User: A phenylalanine sits on a helix beside a sheet edge in my target, a thioesterase superfamily protein from Pseudomonadota. What does this site need from a minibinder?

Target: MENRKHIHTTRIAMRWGDMDALGHVNNTVYFRYMEQARIEWLLQIGSDFDSRHGPVLVNAQCSFLRQLKYPCEVEVKSYIGAVGRSSFEASYEIRRADLPEVVFAEGTAKIVWVDFDLEKSIPLPEDLRQLLTNPAPVA

Starting binder: QVEEITKEEAEEIYRKAFGLDDDDDDPENWPEDASVRIYRDPETGITTIWLLLGPKGRRYLDPALDLLSQVQ

Predicted complex (target, then binder):
């Protein structure tokens, strides 16, 4: 049974330029919405990282369920899934703020804690591991 | 490289790319270059795209998104 915990919600004002010539949001932009949500969360929790140790995005995935069109306020809900020694899985639901019951896209990302000088993975900081395995409720 | 893949290949990528095995977490085991894989489910019509990020330079979306934009 997959257990994932809702950890963050991000609101993004879609720009007209997010759409391509076909009149809907380009697939590359969905990854940018999820990136924005990921960065906001990392900054919010004050994760202990610096120029030598910190998170790296290893891979990302998105399934495109419905097209988004301008104008739109995008809502990205972020979740934590599996947690390993040096890595964890984040997942995302992309929605319209005015249509919260419909999921327009789903995504996942794998984040690894790395020593940038050694180019080696390192254990997640203990405070982060505790947060990931028992995150605070989202209001 | 952008590649459309089969269902079996998509399942393989999911296992490898999102596995939490510590040995697979080291950058030396990551792909050399960024790549994009696309699966189109024929029964649902749902497209799934994977961005596989390489070890060189920054591990950001940009190289993979540049590849993706070239085919859309």

Advisor: The binder's third strand pairs with that edge, while its I49, L51, L61 and L65 gather around the phenylalanine, target F31. All structures and outcomes here are computed predictions, untested by experiment.

User: What happens with L to F at position 51, L to I at 68 and S to M at 69 in the binder?

Advisor: This variant is predicted to destabilize the complex greatly. Binder F51 keeps leucine's strand contacts, while on the second helix I68 loses target T28 and M69 picks it up. The ring may crowd target F31, but no swap is isolated.

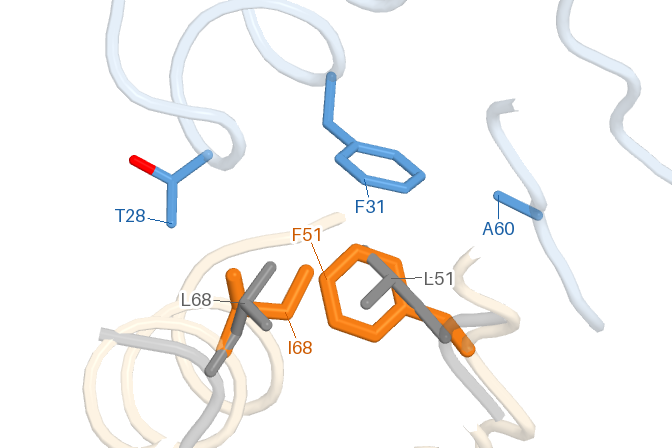
Swaps at 51 and 68 near target T28, F31 and A60, with old side chains gray, new ones orange and target residues blue. The close-ups each come from a single predicted structure, whose polar contacts are dashed; only those that persist from model to model count as bonds in the text.

User: And F to Y at position 18, G to E at 19 and Q to Y at 72?

Advisor: They are predicted to be tolerated, leaving the outlook about unchanged, so the starting design remains the current lead. On the first helix, Y18 trades broad contact with the target's sheet for target E89. The terminal Y72 adds a backbone hydrogen bond to target N26, perhaps compensating.

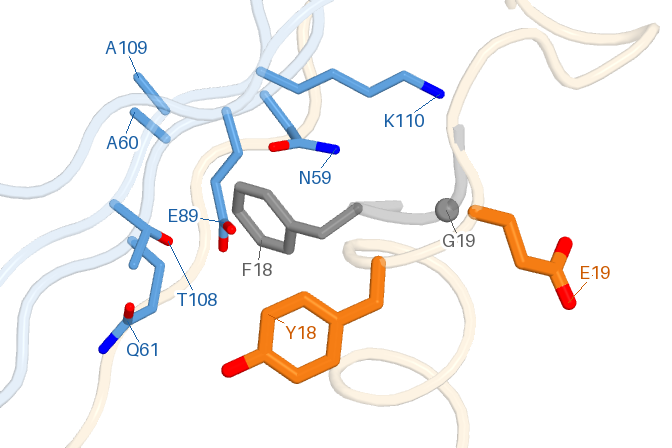
Swaps at 18 and 19 near target N59, E89 and K110.

User: What about D to N at position 22, I to V at 46 and I to F at 49?

Advisor: The combination is predicted to be damaging. Neutralizing loop residue 22 removes its salt bridge with target R85, a plausible cost. Both strand swaps keep their partners despite changing size.

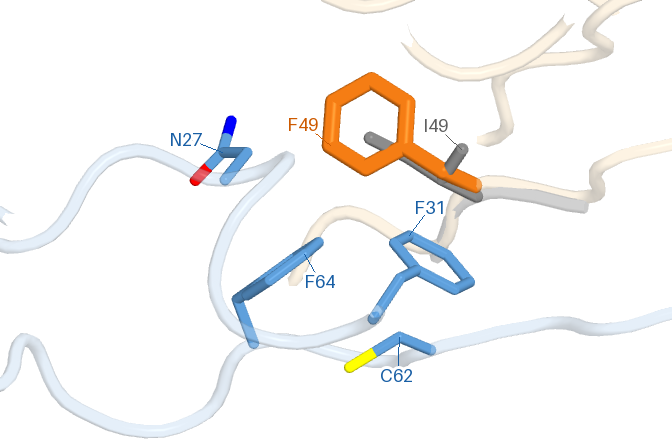
I to F at position 49, with target N27, F31 and F64.

User: D to E at position 22, L to Q at 65 and Q to L at 72?

Advisor: These are predicted to destabilize the complex. Binder Q65 hydrogen-bonds to target R32 but gives up leucine's packing against T28, F31 and R32, suggesting a preference for a nonpolar side chain. Binder E22 loses the salt bridge, and L72 only grazes the target.

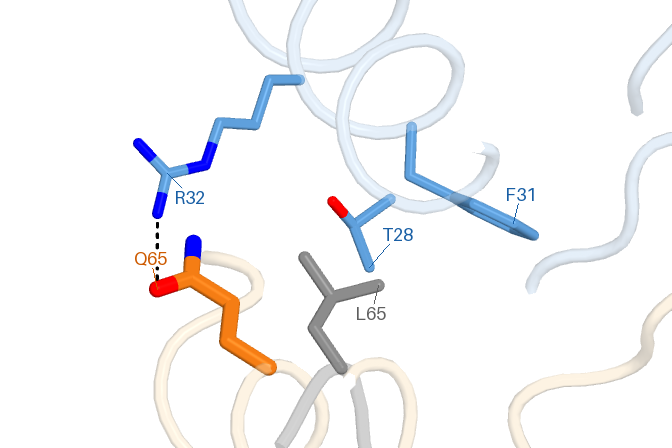
L to Q at position 65, with target T28, F31 and R32.

User: How do D to E at position 26 and W to F at 50 fare?

Advisor: They are predicted to stabilize the complex, and this variant becomes the current lead. In the loop, E26 keeps its hydrogen bonds to target S121 but loses the salt bridge with K120. The smaller ring at 50 still rests on target Q61. These contacts don't explain the gain.

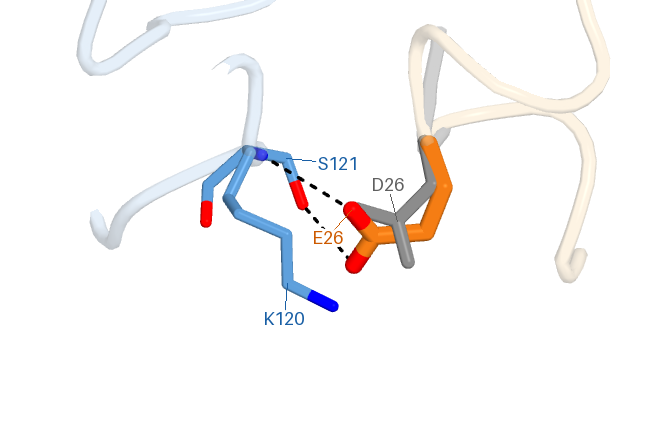
D to E at position 26, with target K120 and S121.

User: What of I to M at position 46, L to N at 51 and R to Q at 58?

Advisor: That set is predicted to be severely damaging. The binder shifts and its strand changes register, with N51 pairing to target V58 instead of A60, and M46 leaving target L65. Leucine against target F31 may help hold the strand in place.

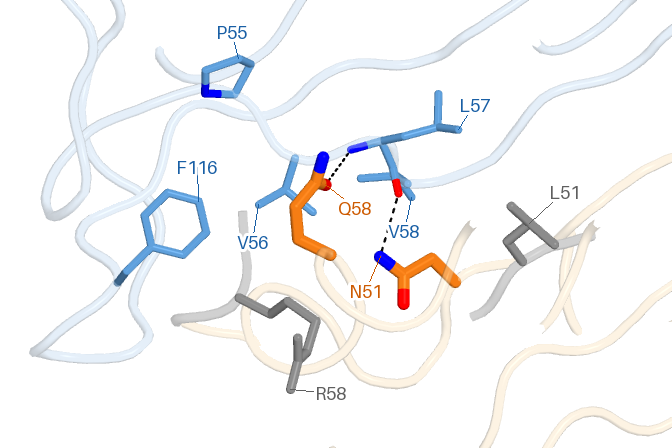
Swaps at 51 and 58 near target V56, L57 and V58, with the old binder overlaid on the new pose.

User: L to F at position 53 and L to A at 65?

Advisor: The pair is predicted to be damaging. Binder F53 keeps its backbone pairing with target V58, but alanine seems too short to reach the target helix that leucine covers.

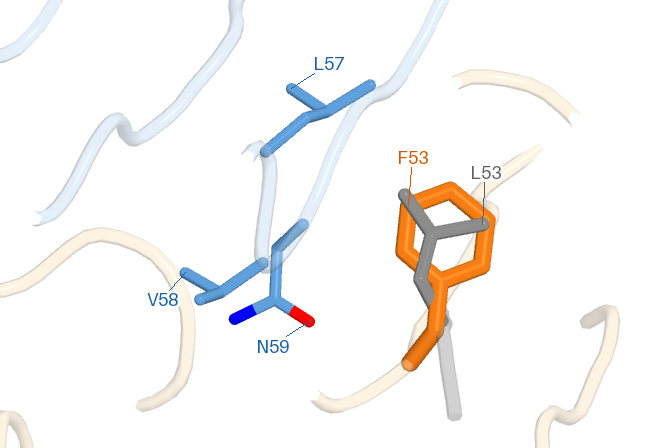
L to F at position 53, with target L57, V58 and N59.

User: And I to L at position 46 with T to S at 48?

Advisor: Together they are predicted to destabilize the complex. Binder L46 still meets target L65. Binder S48 keeps the hydrogen bond to target S63 but no longer lies against it. Both swaps remove beta branching, which generally favors strands and may matter here.

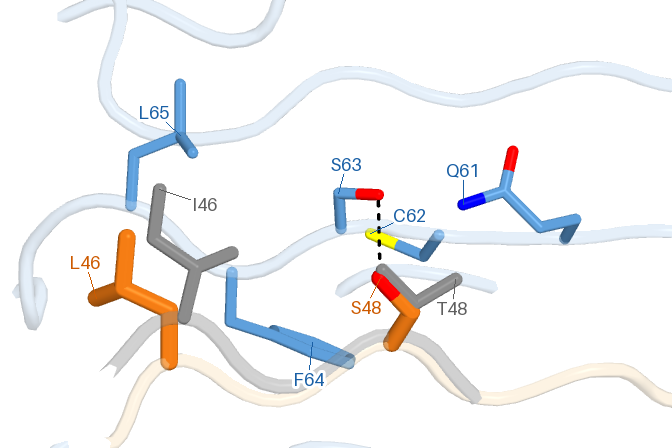
Swaps at 46 and 48 along target Q61 to L65.

User: What about A to D at position 17 and L to F at 65?

Advisor: This variant is predicted to be damaging. Binder D17 retains only its backbone hydrogen bond to target N59, and F65 touches target T28 and R32 but misses F31. Shape may matter as much as hydrophobicity at 65.

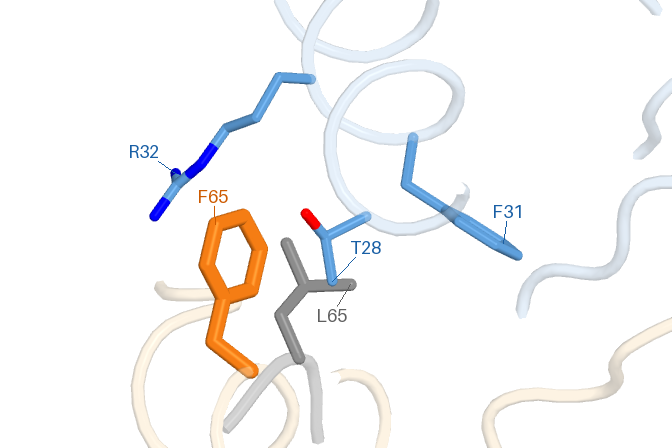
L to F at position 65, with target T28, F31 and R32.

User: F to N at position 18 and I to Y at 49?

Advisor: They are predicted to destabilize the complex. Binder Y49 adds a hydrogen bond to target N27, but the small, polar N18 abandons phenylalanine's broad patch for target E89. Tyrosine at 18 does likewise in a tolerated variant, so that loss alone is an incomplete explanation.

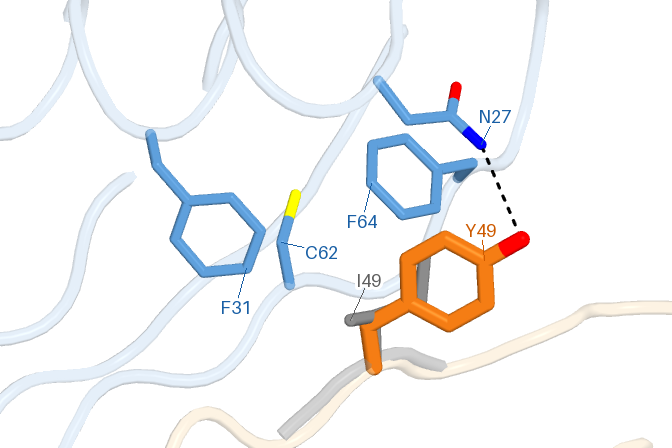
I to Y at position 49, with target N27, F31 and F64.

User: How about G to S at position 19, Y to S at 60 and L to I at 61?

Advisor: These are predicted to be advantageous, and they join E26 and F50 in the current lead. On the second helix, I61 keeps target F31 and E35 but leaves L57. Binder S19 loses a backbone hydrogen bond to target K110, and position 60 has no lasting contact before or after. The source of the gain is unclear.

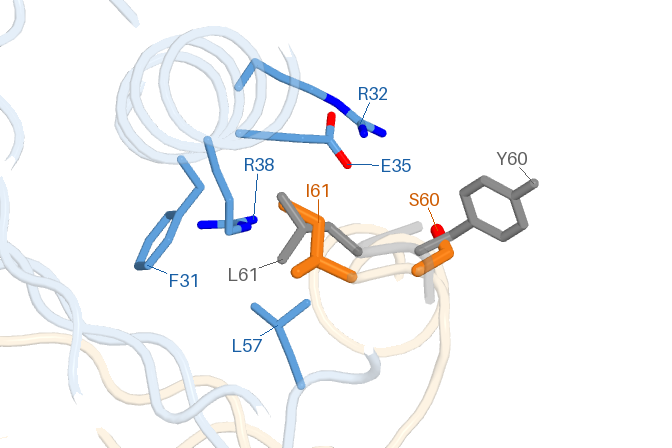
Swaps at 60 and 61 near target F31, E35 and L57.

User: Y to R at position 14, E to P at 32 and L to I at 53?

Advisor: The trio is predicted to be damaging, although R14 gains a salt bridge with target E89. Binder I53 keeps leucine's partners, and P32 stays off the interface. Binder R58 loses its backbone pairing with target L57, which may contribute.

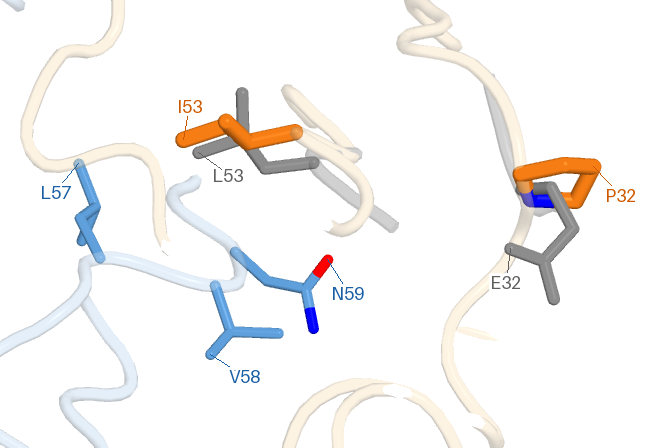
Swaps at 32 and 53, with target L57, V58 and N59.

User: And K to R at position 16 with R to P at 58?

Advisor: This is predicted to destabilize the complex. Binder R16 only brushes target K110, while P58 loses the backbone pairing with target L57, possibly because proline has no amide hydrogen and restricts the loop.

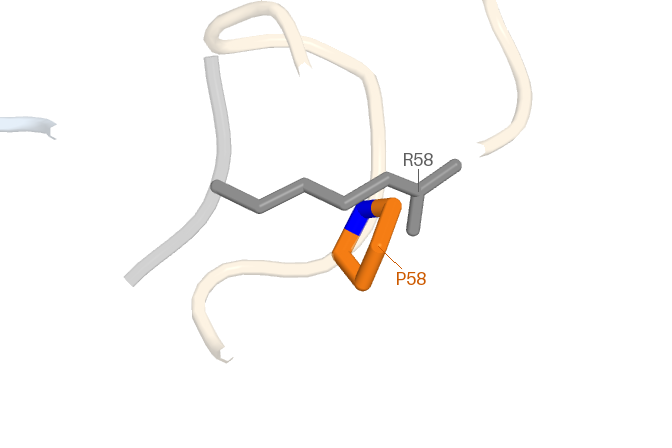
R to P at position 58, with the old binder overlaid on the new pose.

User: F to M at position 50 and L to F at 53?

Advisor: The variant is predicted to be damaging. Binder M50 still meets target Q61, and F53 adds target N59 to leucine's partners. The contacts offer no clear cause, though flexible methionine may support the strand less well than a ring.

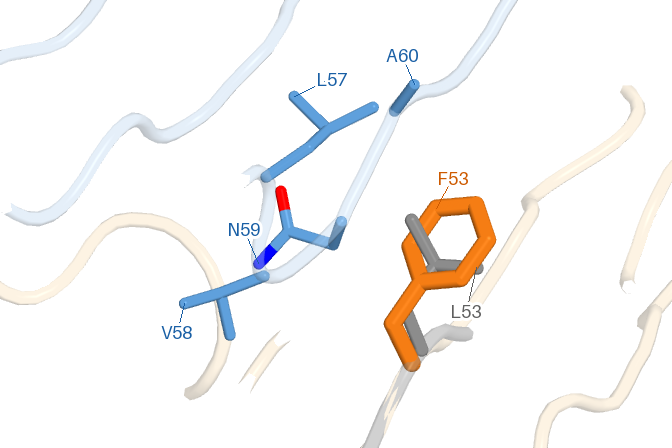
L to F at position 53, along target L57 to A60.

User: What of F to Q at position 18, L to M at 20 and R to W at 59?

Advisor: They are predicted to destabilize the complex. Binder M20 reaches more of the target, and W59 moves from target F116 to F49 and P55. Binder Q18 loses nearly all the ring's contact with the sheet, which may outweigh the new packing.

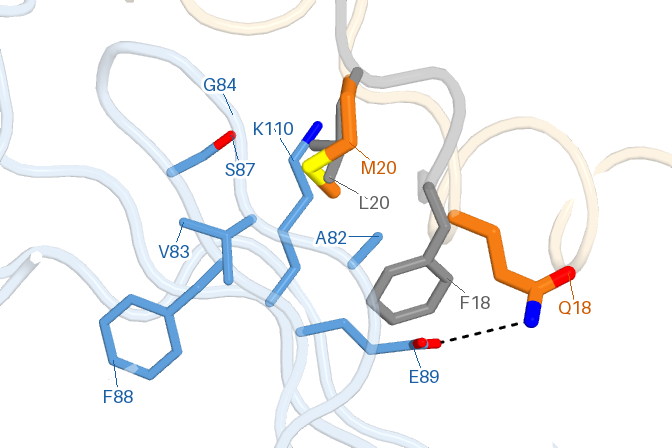
Swaps at 18 and 20 near target A82, E89 and K110.

User: R to L at position 58, R to M at 59 and L to A at 68?

Advisor: These are predicted to be highly damaging. Both loop residues find nonpolar partners, L58 at target F116 and M59 at target I39, F49 and P55. However, the backbone pairing with target L57 disappears and A68 scarcely reaches target T28, losses the new contacts apparently cannot offset.

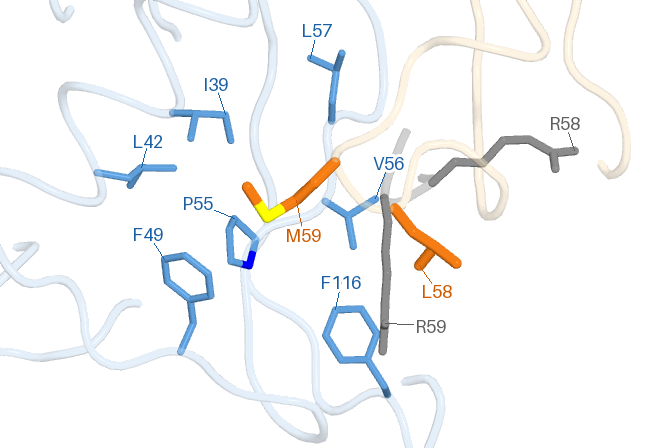
Swaps at 58 and 59 near target I39, F49, P55 and F116.

User: And D to L at position 24 with R to P at 58?

Advisor: The pair is predicted to destabilize the complex. Loop residue L24 merely skims target K110, and P58 again lacks the pairing with target L57, strengthening the suspicion against proline there.

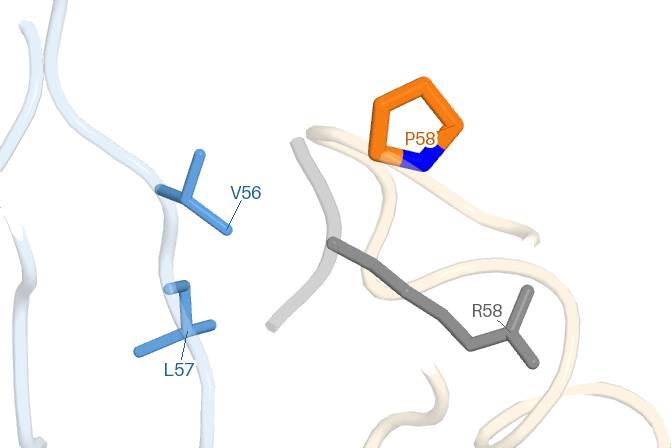
R to P at position 58, with target V56 and L57.

User: Which design comes out best overall?

Advisor: The current lead, carrying S19, E26, F50, S60 and I61. Together these swaps are predicted to stabilize the complex greatly relative to the start, and the interface is modelled with confidence.

Its sequence: QVEEITKEEAEEIYRKAFSLDDDDDEPENWPEDASVRIYRDPETGITTIFLLLGPKGRRSIDPALDLLSQVQ

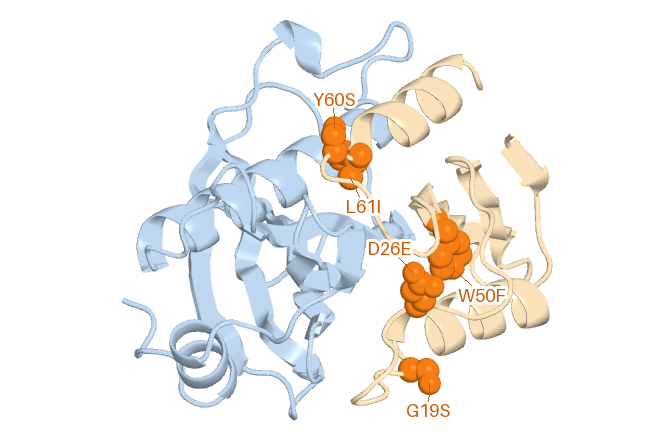
The whole final complex, with the target pale blue, the binder pale orange and changed side chains as orange spheres.

User: So what does this target want from a binder?

Advisor: The predictions favor a strand paired with target A60, C62 and F64, with beta-branched residues at binder positions 46 and 48 and phenylalanine at 50. Around target F31 they favor aliphatic side chains, namely binder I49, L51, I61 and L65, with L68 against target T28. They also favor an aromatic residue at binder position 18, leucine at 53, and a backbone at 58 that can pair with target L57.

They disfavor rings at binder positions 49, 51, 53 and 65, polar residues at 51 and 65, alanine at 65 and 68, and proline at 58. Since the swaps always come in groups, each of these preferences is an inference.